Design review of a minibinder against acireductone dioxygenase

A tryptophan on a short helix was the landmark of this site on bacterial acireductone dioxygenase, amid a mix of aromatic and charged side chains.

Target sequence: MWSADVELQRDAGDEKILSAYGREIKRLSDEAGYNSIDVFRIAPDNPNRVAFRQKFLAEHTHDEDEVRFFVEGSAAFYLHIGDKVYRVVCTRGDLLSVPAGTPHWFDMGSEPSFTAIRLFVSPEGWVAKFTGSAIAETLPLFESGAASPAVAQA

Starting binder, 90 residues: MIKIHESPFIEIALFKGKIYIQADYADPNSPKRLGGVPKFKKSESKKIEVSDLENSPEYVEANGATILLKLENGKLIAYLNGEKIKVVDV

Backbone model:
């Protein structure tokens, strides 16, 4: 759980958000080398919301650890580990790390509303390697207010 | 890192003297699922050294978009499909 060094307004810009968590970001960056840091923010009226959702819903891996800290709102990560899929709902204050090579996908819902700090070693960590599996299409979609984590057979 | 642009299809960022351009491709032949957008199947990345812009502008074609990068008077200027989208002090 990270805490902000200063109070953030709901409409705070990326620089203010990153500054507010600067101590926690620096600690993680120094420990693990996650020096490529930005803010992803989306609101329910984003005209690209369907395309953004679709982009992340296909099962994929990254060559780097995927690290996310949720500043506001919620979304779900689905982690395919062994023969099971673990659904992890992230909300304000949650820090999630998906290890490099872990098949996963992410669902922001049909009316997405969240702000997350994204941490990678470099912007190349953005590159997804799609597995080609349709497994994400066999599992329940996420919508804001969804309940506890669920486990499903792959 | 300075985020220059982010859409579902194109991301552009400046990091440690390099400009990263990522293109994300939807598969037009996949079943449309959510609101008529096909599934994504591929991501590609390209890097450009800011110092290389000292000699000439750089054009990049990616995912149906044209990206132009210029260095003028210590400023990185980025265009997407002819529209100036960002100016960054470098």
């Amino acid at each position: 759980m990270w805490s902000a060094d200063v109070e953030l307004q709901r409409d705070a810009g990326d620089e203010k958000i990153l500054s507010a968590y600067g101590r926690e970001i620096k600690r993680l960056s120094d420990e693990a080398g996650y020096n490529s840091i930005d803010v992803f923010r989306i609101a329910p009226d984003n005209p690209n919301r369907v395309a953004f959702r679709q982009k992340f819903l296909a099962e994929h891996t990254h060559d780097e650890d995927e690290v996310r800290f949720f500043v506001e709102g919620s979304a779900a990560f689905y982690l395919h580990i062994g023969d099971k899929v673990y659904r992890v709902v992230c909300t304000r204050g949650d820090l999630l790390s998906v290890p490099a090579g872990t098949p996963h996908w992410f669902d922001m819902g049909s009316e997405p509303s969240f702000t997350a700090i994204r941490l990678f070693v470099s912007p190349e960590g953005w590159v997804a390697k799609f597995t080609g599996s349709a497994i994400a299409e066999t599992l329940p979609l996420f919508e804001s207010g969804a309940a506890s984590p669920a486990v499903a057979q792959a | 890192m300075i985020k220059i642009h982010e859409s579902p299809f194109i991301e552009i960022a400046l990091f440690k003297g390099k400009i990263y351009i990522q293109a994300d491709y939807a598969d037009p032949n996949s079943p449309k699922r959510l609101g008529g957008v096909p599934k994504f199947k591929k991501s590609e990345s390209k890097k450009i050294e800011v110092s290389d812009l000292e000699n000439s502008p750089e054009y990049v074609e990616a995912n149906g978009a044209t990206i132009l990068l210029k260095l003028e008077n210590g400023k990185l200027i980025a265009y997407l499909n002819g529209e100036k989208i960002k100016v960054v002090d470098v």

All structures were predicted, and each outcome came from comparing modelled interfaces, with nothing measured. Each step made several changes to the current lead, initially the starting binder.

The first step combined V37R and K42I. Binder V37, in a loop, lay against target V50, A51 and Q54, hydrogen bonding to Q54 through its backbone, while K42 grazed target F130. Predicted affinity fell sharply. The variant could not be placed reliably, perhaps because arginine was too long for the valine's seat against the helix.

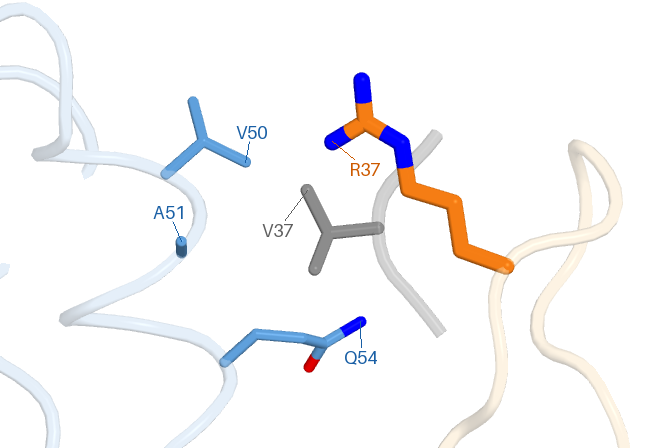
V37R overlaid on the earlier pose by target V50, A51 and Q54, with the old side chain gray, the new orange and target residues blue. The close-ups each come from a single predicted structure, whose polar contacts are dashed; the text follows the consensus of the predictions, so the two can differ.

Next came F15Q and F40Q. Binder F15, on a strand, covered target N35, S36, S122 and P123, and binder F40, in a loop, met target Q54, K55 and F130. The modelled interaction got weaker. Q15 hydrogen bonded to target N35 and S36, but Q40 found no lasting partner, suggesting that the polar contacts did not repay the lost aromatic packing.

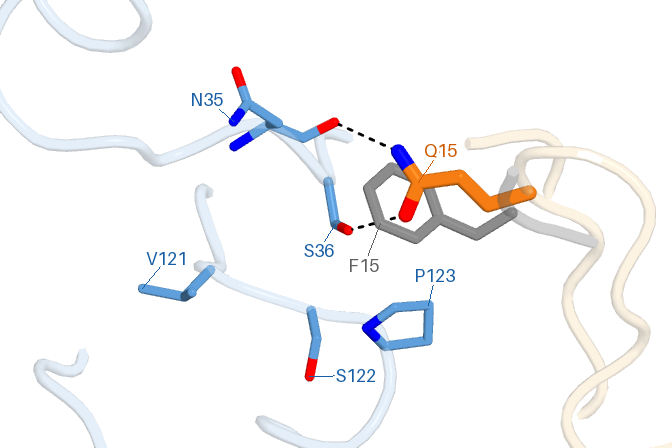
F15Q beside target N35, S36, S122 and P123.

Step three paired E6Q with F40W in that same loop. On the first strand, binder E6 had formed a salt bridge to target R118 and touched the target's F40 and F52. Computed binding went down. The tryptophan still reached target K55 and F130, whereas the neutral glutamine lost the salt bridge, one plausible cost.

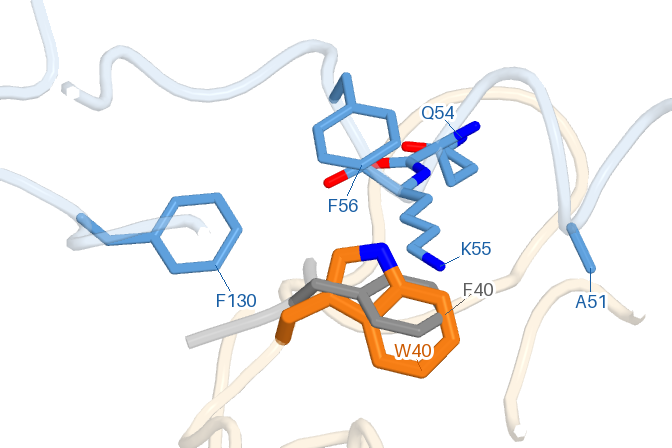
Binder F40W near target Q54, K55 and F130.

F15D, Q22W and K47G followed. Besides the F15 patch, these involved binder Q22, which hydrogen bonded to the backbone of target W126 (the landmark tryptophan) and V127, and binder K47, which paired with target E124. The result was a far poorer predicted binder. Those hydrogen bonds and the salt bridge vanished, and D15 kept only target P123. Contacts from W22 to target P123 and W126 apparently could not compensate.

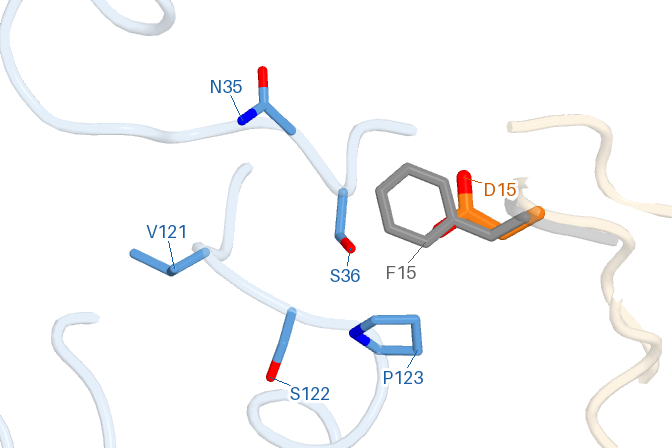
F15D with target N35, S36 and P123.

Step five made the loop changes R33L, K39E and F40V. Binder R33 had rested on target E137, K39 had formed a salt bridge with it, and the phenylalanine had reached target F130. Predicted affinity decreased. E39 now put a negative charge near target E137, L33 made little contact and V40 none that lasted, so repulsion and lost packing may both have contributed.

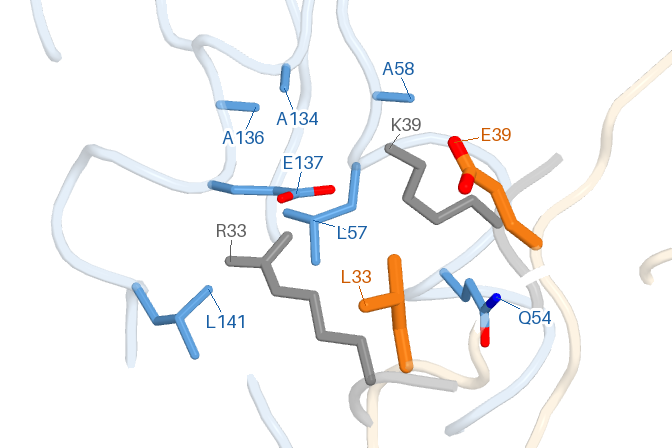
R33L and K39E near target Q54, L57 and E137.

Step six tried E6D, Q22G and K41E, at the binder's bridge to target R118, its bonds to the target backbone and a faint contact with target F130. Computed binding went down steeply. No dependable pose emerged, though a shorter acid might miss the arginine, and glycine has no side chain to offer and tends to destabilize strands.

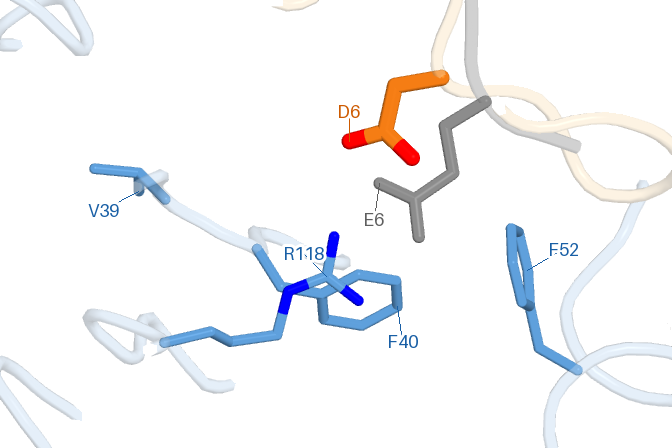
E6D overlaid on the earlier pose, with target F40, F52 and R118.

R33D and K42P replaced the arginine lying on target E137 and a lysine skimming target F130. The modelled interaction weakened. The backbone of D33 bonded to target Q54, but binder F40 lost target F130, possibly because proline distorted the neighboring strand.

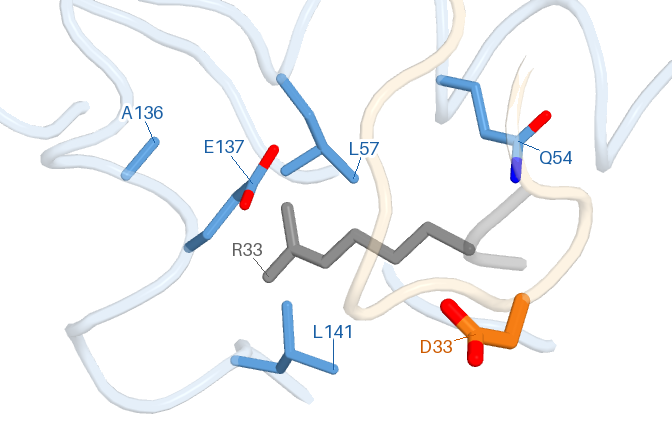
R33D among target Q54, L57 and E137.

Step eight brought Y20V, R33H and K41M. Binder Y20, on a strand, had leaned on target P123 and E124, with the other two by target E137 and F130. Predicted affinity fell. V20 exchanged target E124 for W126, and H33 made a backbone bond to target Q54. Losing the broad tyrosine ring may have loosened this edge.

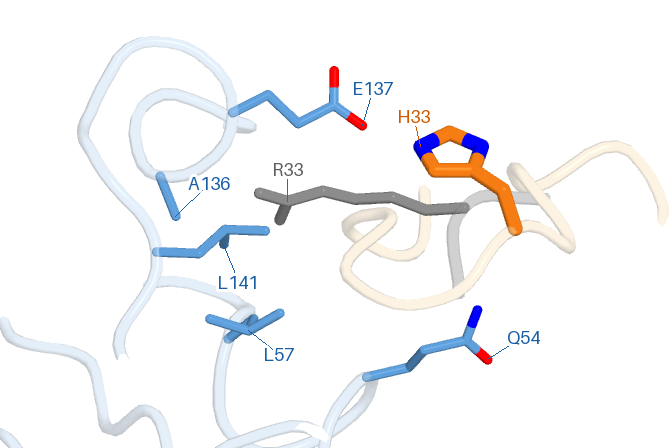
R33H beside target Q54, L57 and E137.

S7D, R33N and K42E came next. Binder S7 had brushed target F52 and K55, while R33 met target E137 and K42 just reached target F130. Predicted affinity decreased greatly. Without a trustworthy pose, contacts could not explain why, although the binder had become markedly more negative.

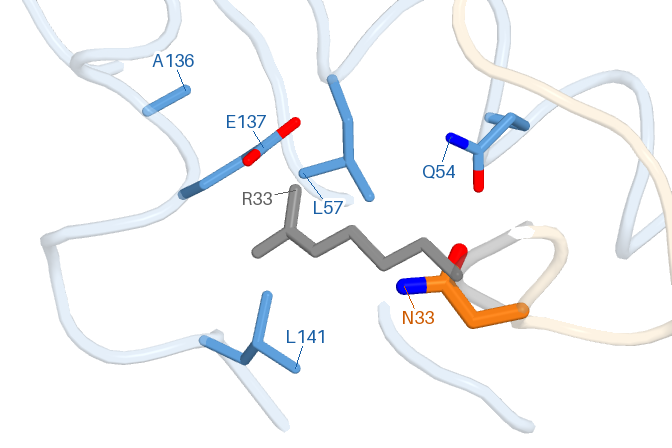
R33N with target Q54, L57 and E137.

In step ten, F15M and D24G replaced the ring by target P123 and a strand aspartate paired with target K55. This made a poorer predicted binder. It docked differently, with M15 against target S148 and G24 lacking a stable contact, which suggested that one or both original residues helped set the orientation.

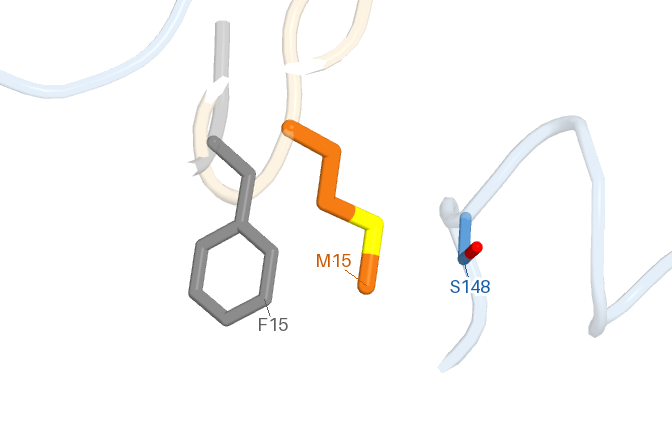
F15M near target S148, with the old binder overlaid on the new pose.

I12T and R33Y altered a marginal contact with target W126 and the contact with target E137. Computed binding stayed about level, and neither change was kept. Y33 spread across target Q54, L57 and E137, but the wider contact brought no evident net benefit.

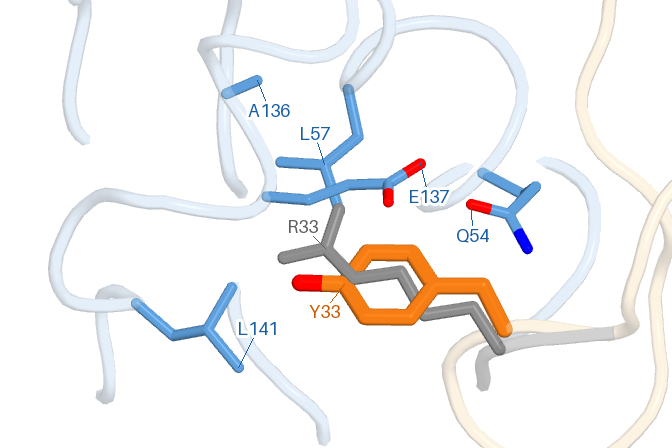
R33Y alongside target Q54, L57 and E137.

Step twelve joined R33D to F40Y, where the old side chains had met target E137 and the target's Q54, K55 and F130 patch, respectively. The modelled interaction got weaker. D33 touched target Q54, while Y40 only skimmed target S133, A134 and E137. The added hydroxyl may have suited the original patch poorly.

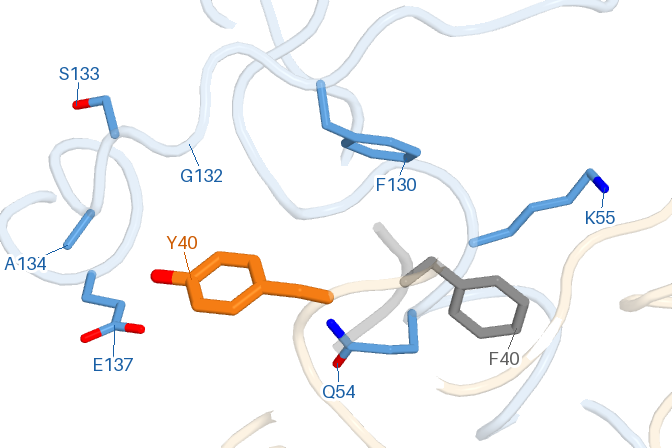
Binder F40Y with target Q54, K55, F130 and S133.

Step thirteen introduced D24F, K39R and K41S. Binder D24 and K39 had formed salt bridges to target K55 and E137, and K41 had grazed target F130. Predicted affinity rose, and this variant became the current lead. F24 lay against target K55 and F130, R39 kept the bridge, and binder S43 gained a hydrogen bond to the backbone of target A128. A ring against the lysine's hydrocarbon stem and another aromatic plausibly outweighed the lost charge pair, though no change was tested alone.

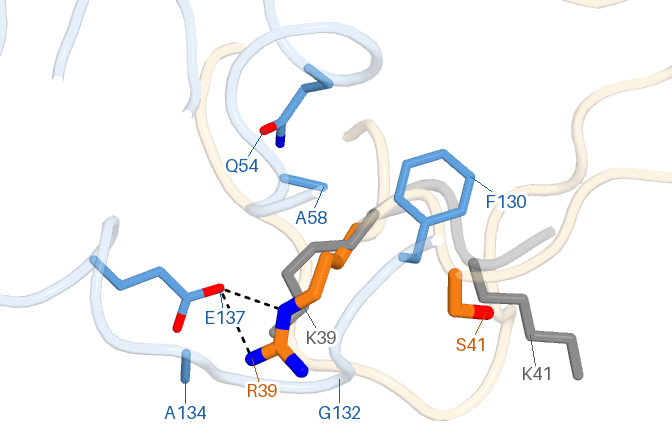
K39R and K41S near target F130, A134 and E137.

K3M, I12F and F40Y were made on that lead. Binder K3 had paired with target D38 and bonded to the backbone of target V39, I12 had brushed target W126, and the phenylalanine occupied its usual patch. Predicted affinity fell a long way. M3 lost both polar links and touched target W126, F12 had no regular partner, and Y40 missed target F130. Removing the lysine's anchor probably contributed.

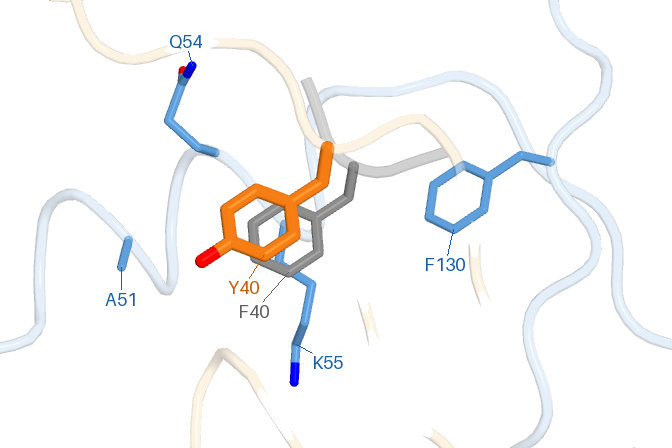
Binder F40Y beside target A51, Q54, K55 and F130.

Step fifteen combined A13K and A65E. Binder A13, on the second strand, had touched target P123 and W126, whereas A65 had no consistent target contact. The modelled interaction got stronger, and both changes were kept. K13 lay along target W126, and binder Q22 gained bonds to the backbone of target W126 and A128. Lysine's long chain may have suited the tryptophan ring despite the like charge of target R118 nearby, but an indirect effect of E65 could not be excluded.

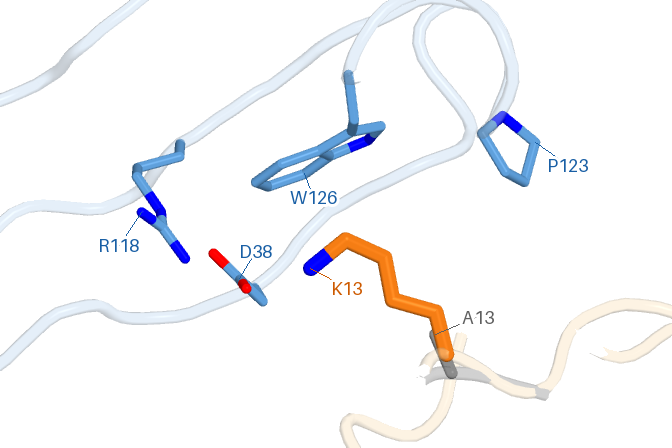
A13K among target D38, R118, P123 and W126.

The best design carried A13K, D24F, K39R, K41S and A65E. It was a far better predicted binder than the start, with a confidently modelled interface.

Final sequence: MIKIHESPFIEIKLFKGKIYIQAFYADPNSPKRLGGVPRFSKSESKKIEVSDLENSPEYVEANGETILLKLENGKLIAYLNGEKIKVVDV

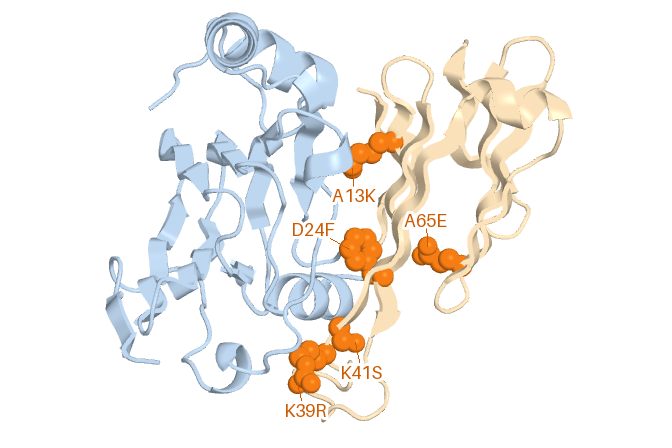
The final complex, with the target pale blue, the binder pale orange and side chains differing from the start as orange spheres.

Overall, the predictions favored aromatic packing supported by matched charges, although grouped changes left each position's share uncertain. The preferred binder had phenylalanines at 24 and 40 against target K55 and F130, rings at 15 and 20 around target P123, and a compact valine at 37 against the helix. Near target W126, it offered lysine at 13 for the ring and glutamine at 22 for the backbone. Binder K3, E6, E11, R39 and K47 answered target D38, R118, K55, E137 and E124, respectively. The predictions argued against replacing binder F15, Q22 or F40, even with another aromatic at 40, and against a bulky charge at 37, an acid at 39, or giving up the salt bridges at 3 and 6.